# A minibinder against an archaeal cupin domain

The target is a cupin type-2 domain-containing protein from an unclassified Candidatus Bathyarchaeota archaeon. Its site is built mostly from β-strands, with an open strand edge beside a face of aromatic and aliphatic side chains.

Target sequence: MDTEEMTMFEGVWGEMHVEYDIFKKRFDVTPLLKGLPNDRDPCPHWGIVLKGQVTMMVGGKKEIVKAGDAYYAPPGHSGIFEAGTELWEFSPNDKLKKSMEVMMRNMEAMSKKK

The starting binder, 77 residues long: QEVLIFKMEEKDLKELNKELKEKFFEGENIDSEELAKILAKYLKRAKRKNSNESSEYIFILFAAAAGIDAKDIFEEN

Folding the sequences together gives this model.
């Protein structure tokens, strides 16, 4: 996937979904989570930030993940990716596909309103 | 539940990134057990931010999510 906002390379390694992401612009995933449980991502993520930073939000708390950090984002999270962020992210494939289906539907709906 | 953050040494980060890119872009697909072993090789050295605790807990969670035995991960290291 290659959009104005980001480039995503994705694959499946056994039971795990694998992503290599490059964010061209600041990207807040929160509006895309509408319709998931509590409007948050129930899919856990393991990640490694190569460049930039991510604000991870869960349970009303924010954590800043910076270049050089590995992270675990538990179920019920959201995130804001700053422009220039580059990272690897791993997730249970079955859970990731369910969350992505909702996020892609919301993204398409927001594009049609423009 | 909360976000867990572990700082990696620059050398380990560069080596991990190189290995992941080689497998993902240039190699054949691997399975979840091989991915876990790659991650464990580098993330065992990582320290939780604000403490000296190892990243062992994050590997146990990963193994559970991937459906693999954590023993197989630790025996390779």
């Amino acid at each position: 996937m290659d959009t104005e906002e980001m480039t995503m390379f994705e694959g499946v390694w056994g039971e795990m979904h694998v992503e290599y992401d490059i964010f061209k612009k600041r990207f807040d995933v929160t509006p895309l989570l509408k319709g998931l449980p509590n409007d948050r991502d129930p899919c856990p993520h393991w990640g490694i930030v190569l460049k930039g930073q991510v604000t991870m939000m869960v349970g009303g708390k924010k954590e800043i993940v910076k270049a050089g950090d590995a992270y675990y984002a538990p179920p019920g999270h959201s995130g804001i990716f700053e422009a220039g962020t580059e990272l690897w992210e791993f997730s249970p494939n079955d859970k990731l596909k369910k969350s992505m289906e909702v996020m892609m539907r919301n993204m398409e709906a927001m594009s049609k309103k423009k | 539940q909360e976000v867990l953050i572990f700082k990696m040494e620059e050398k380990d980060l560069k080596e991990l990134n190189k290995e992941l890119k080689e497998k993902f872009f240039e190699g054949e697909n691997i399975d979840s057990e091989e991915l876990a072993k790659i991650l464990a090789k580098y993330l065992k050295r990582a320290k939780r931010k604000n403490s000296n605790e190892s990243s062992e807990y994050i590997f146990i969670l990963f193994a559970a999510a991937a459906g693999i035995d954590a023993k197989d991960i630790f025996e390779e290291n």

Every complex described here is a computed model, and every binding outcome is a prediction rather than a measurement.

The binder's strand pairs with target G68, A70 and Y72. Helix 1 lies across target L50, W88 and W13, helix 2 meets target W13, M16 and F90, and helix 3 covers target W46. Each step starts from the working design, the best so far. Target residues are always called so, and all others are the binder's.

## Helix 1 and the turn into helix 2

Step 1 is S32I, at the start of helix 2, where serine hydrogen-bonds to the backbone of target W13 and E15. For this variant, the predicted affinity declines. Isoleucine rests against target M16 but makes neither bond, and A66 loses its own contact with that methionine. The new packing probably cannot repay the loss of the hydroxyl.

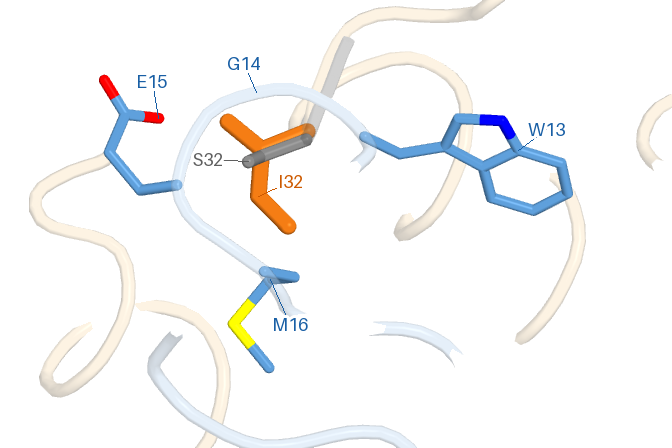
S32I beside target W13, E15 and M16, with the old side chain gray, the new one orange and target residues blue. Dashes in these pictures mark polar contacts in a single prediction; only those that persist from model to model count as bonds in the text.

Step 2, K21I, replaces a helix 1 lysine that hydrogen-bonds to target Y20 and lies against target Y20 and W88. The model says the interface is about as strong as before. Isoleucine only grazes target W88, but F25 now reaches that ring, which may compensate.

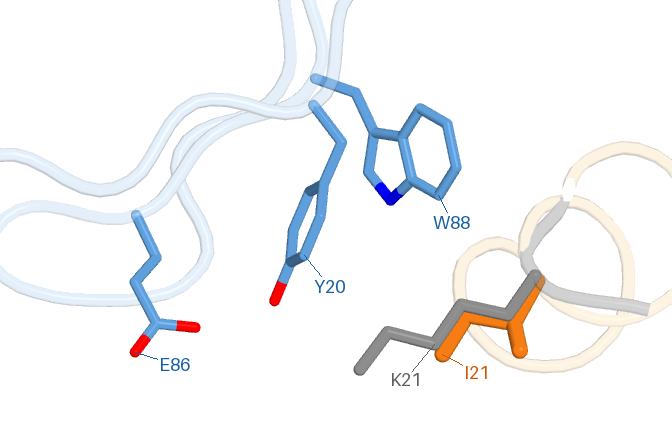
K21I with target Y20, E86 and W88.

Step 3 tries K21Y at the same lysine. If you make this mutation, predicted binding stays put. Tyrosine also just brushes target W88, and F25 again makes contact there. The lysine's hydrogen bond looks dispensable, though neither replacement is carried forward.

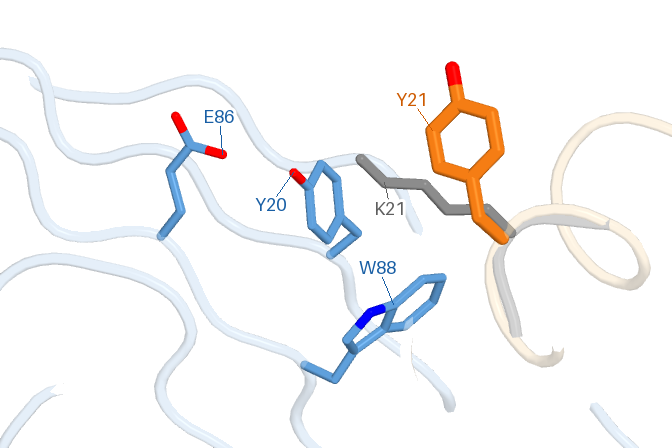
K21Y with target Y20, E86 and W88.

Step 4 is D31N, in the loop before helix 2, where aspartate skims target W13 and G14. With this mutation, the complex is expected to be as stable as before. Asparagine is just as peripheral, so the charge here seems to matter little.

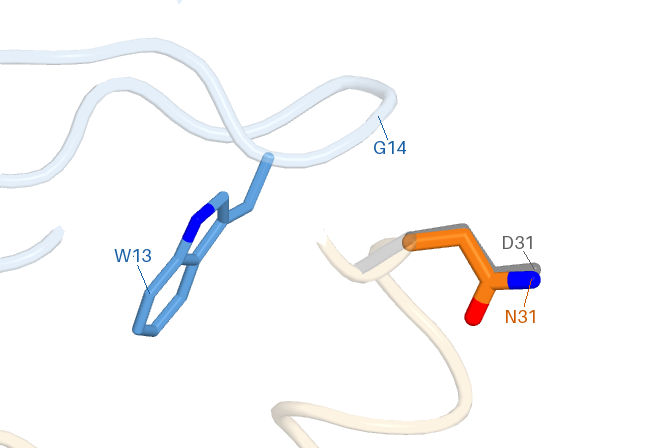
D31N near target W13 and G14.

## Around the paired strands and target W46

Step 5, Q1Y, changes the N-terminal glutamine, which leans on target P74. The variant's computed affinity falls. Tyrosine makes only glancing contact with target V58 and P74, suggesting that the rigid ring cannot settle where the flexible glutamine does.

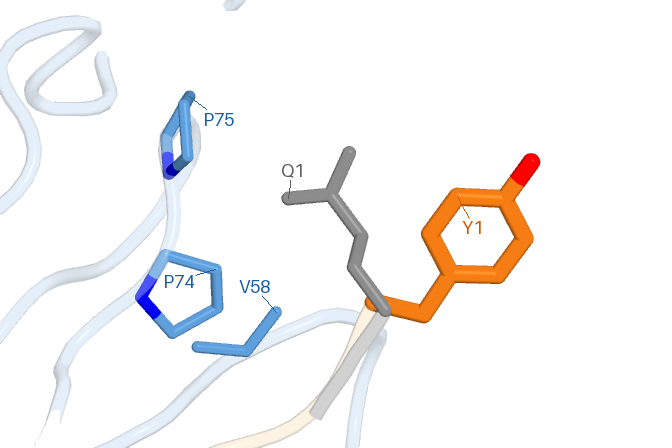
Q1Y near target V58, P74 and P75.

Step 6 combines L43I, K49R and I58V. L43 grazes target A70, K49 forms a salt bridge with target D69, and I58 sits against target W46 and Y72, its backbone hydrogen-bonded to the tryptophan. The model says the set leaves the interface about equally strong. Positions 43 and 49 disengage, while valine keeps the backbone bond and the contact with target Y72. K7 takes over the bridge to target D69, perhaps offsetting the losses.

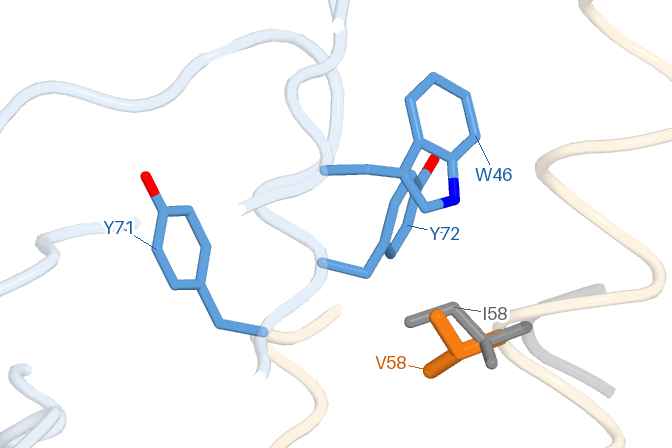
I58V with target W46, Y71 and Y72.

Step 7 brings F6G, K7D and L61F. F6 pairs its backbone with target A70, K7 lies loosely by target G68 and D69, and L61 in helix 3 touches target Y72. Make these together and predicted binding goes down. Glycine preserves the pairing and F61 adds contact with target W46, but D7 sits close to the negative target D69. Charge repulsion and a floppier strand are both plausible causes, and this step cannot separate them.

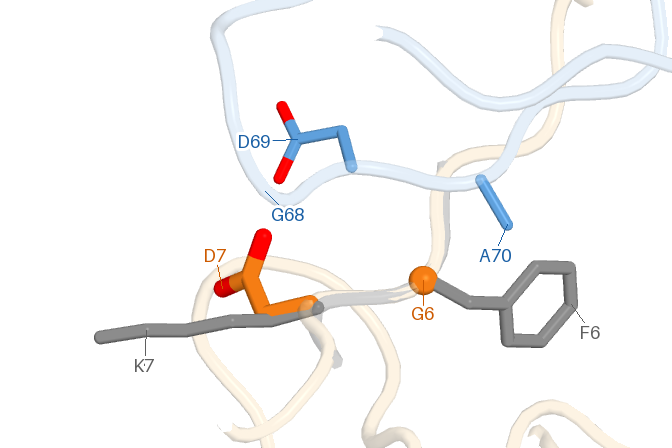
F6G and K7D opposite target G68, D69 and A70.

Step 8 joins N17D, D31E and I58A. N17 touches target L50 and hydrogen-bonds to target W88, D31 skims target W13 and G14, and I58 lies on target W46 and Y72. Assuming the binder acquires all three, the modelled complex is about as stable as before. D17 keeps the asparagine's contacts, E31 stays peripheral, and alanine retains only the backbone bond. Elsewhere K21 loses its bond to target Y20, while N50 gains one to target E63, so gains and losses may cancel.

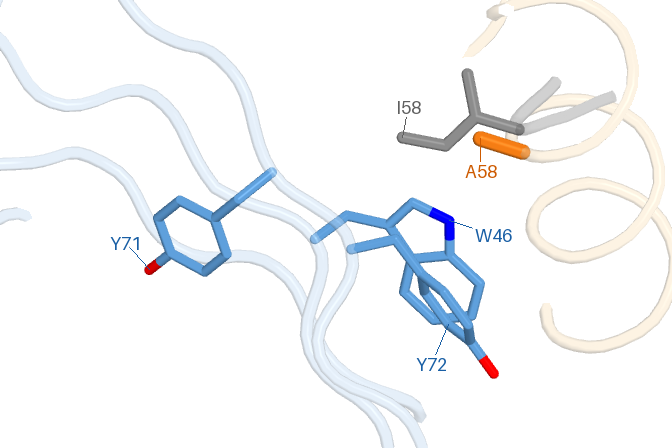
I58A with target W46, Y71 and Y72.

## The helices over the hydrophobic face

Step 9 is L16F, at a helix 1 leucine resting on target I48. For this variant, predicted affinity holds steady. Phenylalanine extends the contact to target W88 and F90. There is apparently room for a ring, though the contacts do not explain why filling it brings no gain.

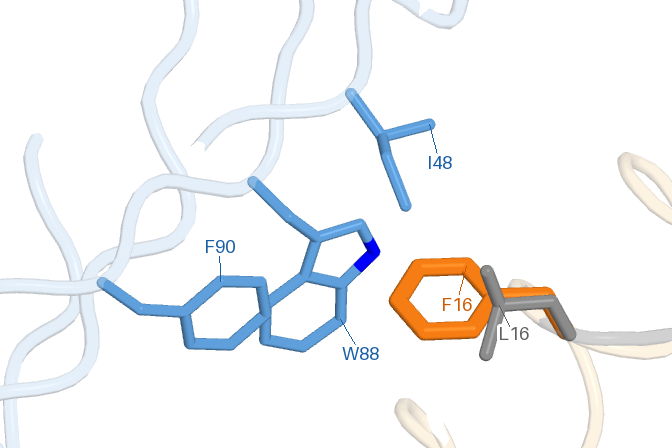
L16F among target I48, W88 and F90.

Step 10, L43R, replaces the helix 2 leucine that just reaches target A70. The model says this weakens the interface. Arginine finds no lasting partner on the target. So little contact is lost that the cost may come from placing a charge in nonpolar surroundings, which would fit the tolerance of isoleucine in step 6.

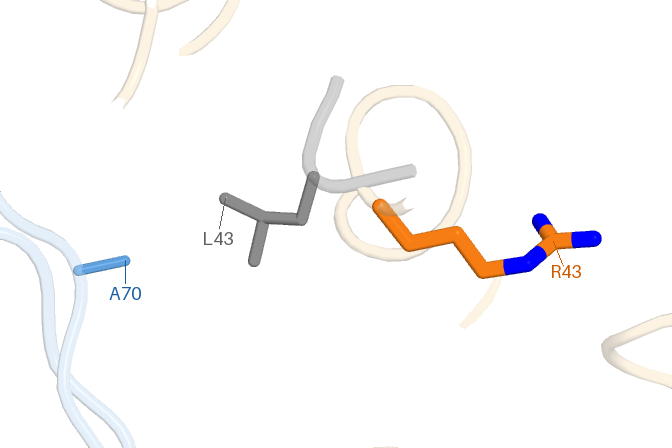
L43R near target A70.

Step 11 is F62L, in helix 3, where the ring lies against target M16 and W46. If you make it, computed binding is essentially unchanged. Leucine keeps both partners, although A65 slips off target W46. A smaller hydrophobe seems sufficient, and the working design is still the starting sequence.

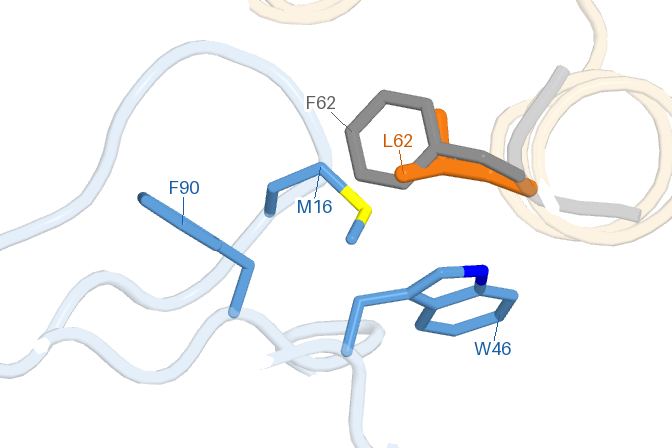
F62L with target M16, W46 and F90.

Step 12 combines L4Q, L13R and L20R. L4 pairs with and packs against target Y72, L13 touches target L50, and L20 nestles among target W13, W88 and F90. With these mutations, the complex is predicted to be far less stable. The binder can no longer be placed reliably, so there are no new contacts to read. Putting polar and charged groups on a hydrophobic surface is the likely trouble, but no single mutation can be blamed.

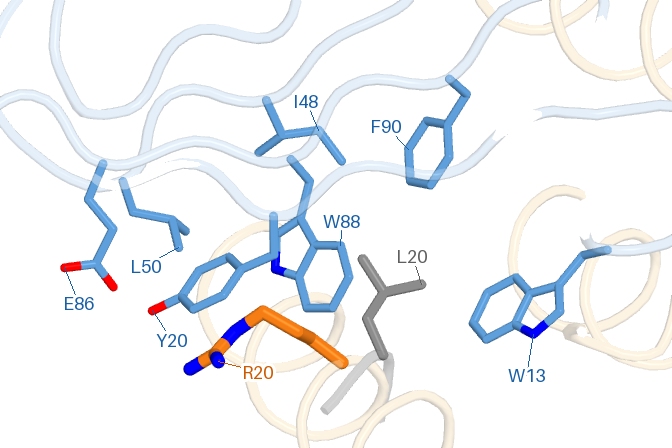
L20R laid onto the working design's pose, with target residues including W13, W88 and F90.

Step 13 brings E2Q, L35Y and K49R. E2 brushes target V58, Y72 and P74, L35 in helix 2 fits against target W13, M16 and F90, and K49 bridges to target D69. The variant's predicted affinity drops sharply. Q2 remains marginal, and K7 again takes the bridge as R49 lets go. Tyrosine keeps only target W13, while N29 loses that ring and S32 loses its hydrogen bonds, suggesting a disturbance at the start of helix 2.

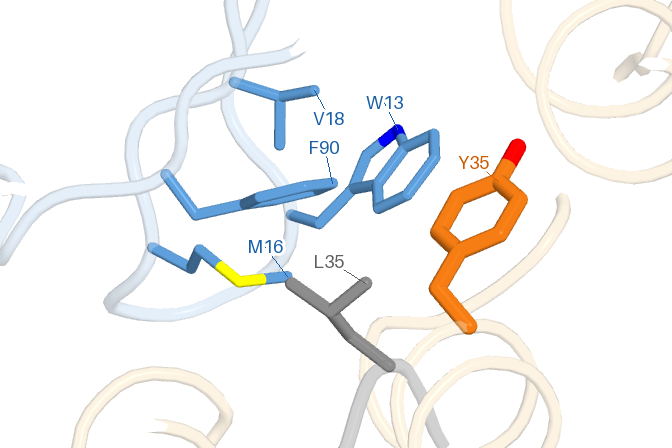
L35Y in the combined variant, with target W13, M16, V18 and F90.

Step 14 makes L35Y alone, at that same leucine between target W13, M16 and F90. The model says it greatly weakens the interface by itself. Tyrosine touches target W13 and M16 and bonds to the tryptophan's backbone, but loses target F90, and the same N29 and S32 contacts vanish. The longer, polar-tipped side chain probably pries its neighbours away, which could account for much of step 13.

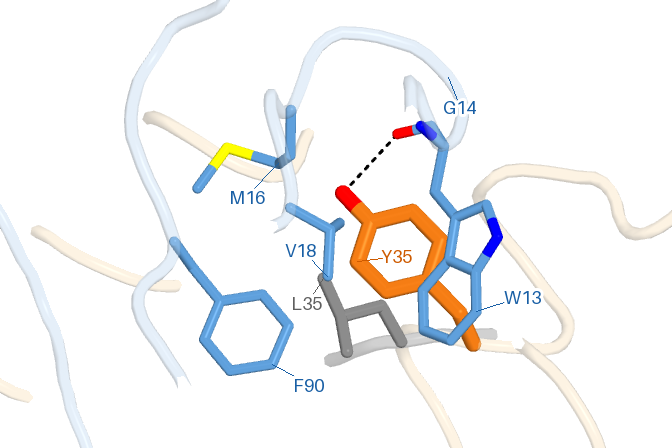
L35Y alone, with target W13, G14, M16 and F90.

Step 15 joins E2M, F6L and L20N. E2 is on the fringe near target P74, F6 pairs with target A70, and L20 sits among target W13, W88 and F90. Make all three and predicted binding goes down steeply. No trustworthy arrangement of the complex emerges. As in step 12, a polar residue replaces L20, which makes that position a suspect, although neither step isolates it.

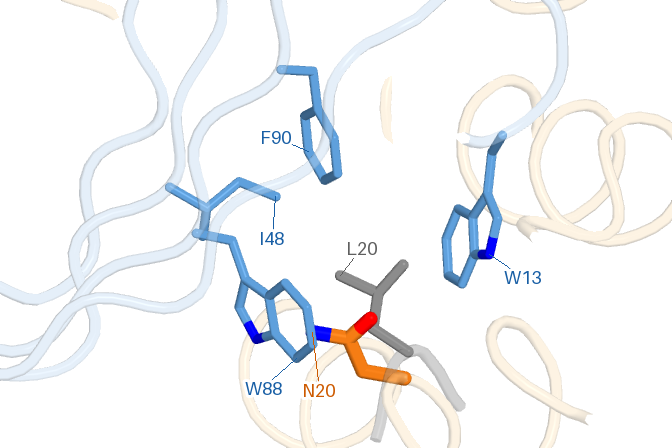
L20N laid onto the working design's pose, with target W13, I48, W88 and F90.

## The strand opposite target D69 and A70

Step 16 is F6Y, at the strand residue whose backbone pairs with target A70. Assuming the binder acquires it, the complex is expected to be more stable, and this becomes the working design. The pairing persists, while I5 gains contact with target E63 and L13 with target G68. Both additions also appear in variants that bring no benefit, so the contacts do not explain what the hydroxyl contributes.

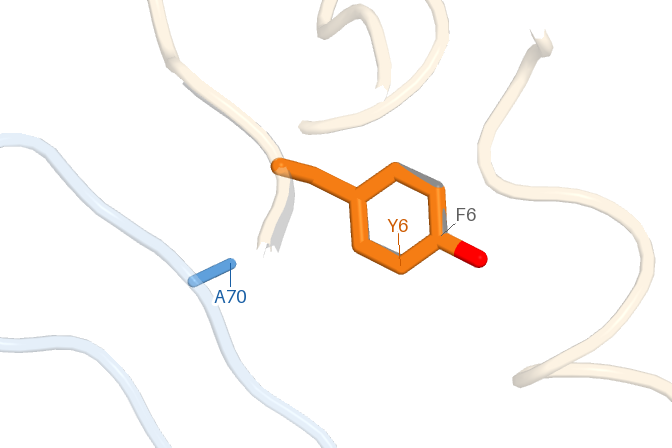
F6Y beside target A70.

Step 17 adds I5V, I58W and N77M. I5 touches target E63, V65 and D69, I58 lies on target W46 and Y72, and the C-terminal N77 has no regular partner. For this variant, predicted affinity improves, and all three join Y6 in the working design.

Valine gives up target V65, and M77 stays free. Tryptophan leaves target Y72 but keeps its hold on target W46 and adds a hydrogen bond to the backbone of target Y71. K7 now bridges to target D69, while K49 bridges to target E63 and bonds to the backbone of target I64. These polar links may outweigh some lost packing at M8, L20 and L35, but the credit belongs to the set.

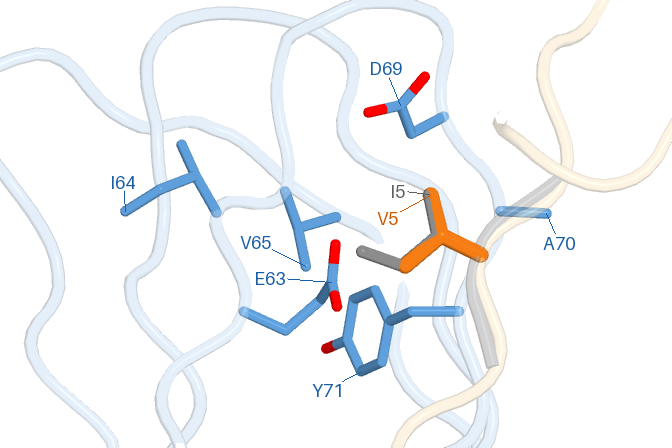
I5V with target residues including E63, V65 and D69.

## Helices 2 and 3 at target M16 and W46

Step 18 is S32T, at the serine that now hydrogen-bonds to the backbone of target W13, E15 and M16. The model says interface strength is about the same, so serine stays. Threonine keeps the bonds to target W13 and E15 and packs against target M16. Isoleucine is also β-branched, so the contrast with step 1 points to the hydroxyl as the useful feature.

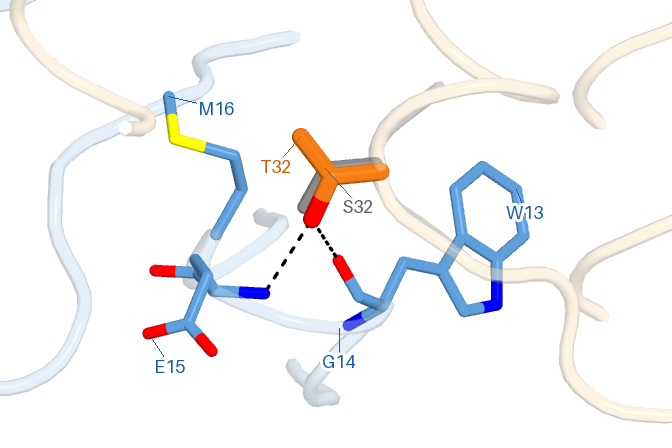
S32T beside target W13, E15 and M16.

Step 19, A65F, enlarges a helix 3 alanine that touches target W46. If you make this mutation, predicted binding stays where it is, and alanine is retained. The ring keeps target W46 and reaches target P44, P92 and K95, perhaps too exposed a patch to reward the extra bulk.

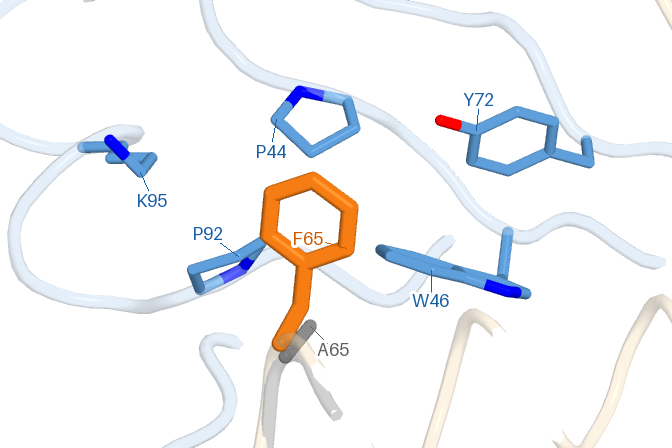
A65F with target P44, W46, P92 and K95.

## The whole interface

The best design comes from step 17 and carries I5V, F6Y, I58W and N77M. It is predicted to bind far better than the start, and its interface is modelled with confidence.

Final sequence: QEVLVYKMEEKDLKELNKELKEKFFEGENIDSEELAKILAKYLKRAKRKNSNESSEYWFILFAAAAGIDAKDIFEEM

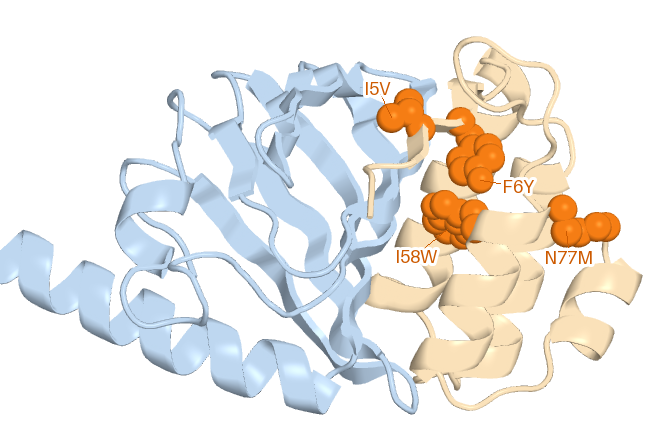
The final complex, with the target pale blue, the binder pale orange and the side chains that differ from the start as orange spheres.

The predictions favor a binder whose residues 4, 6 and 8 pair with the backbone of target Y72, A70 and G68, with tyrosine preferred to phenylalanine at 6. In the best model, K7 and K49 meet target D69 and E63, and W58 both packs on target W46 and bonds to the target backbone, though its benefit is seen only alongside V5 and M77.

On the face around target W13, W88 and F90, they favor hydrophobic side chains that fit: leucine at 35, probably leucine at 20, and the extensively packed but untested F24. Position 32 wants a small hydroxyl side chain, while 16, 21, 31, 62 and 65 tolerate the replacements tried without gain. The predictions argue against tyrosine at 35 or 1, isoleucine at 32 and arginine at 43. Less certainly, because the mutations come in groups, they also discourage polar replacements for the leucines at 4, 13 and 20, and glycine or an acidic residue in the strand beside target D69.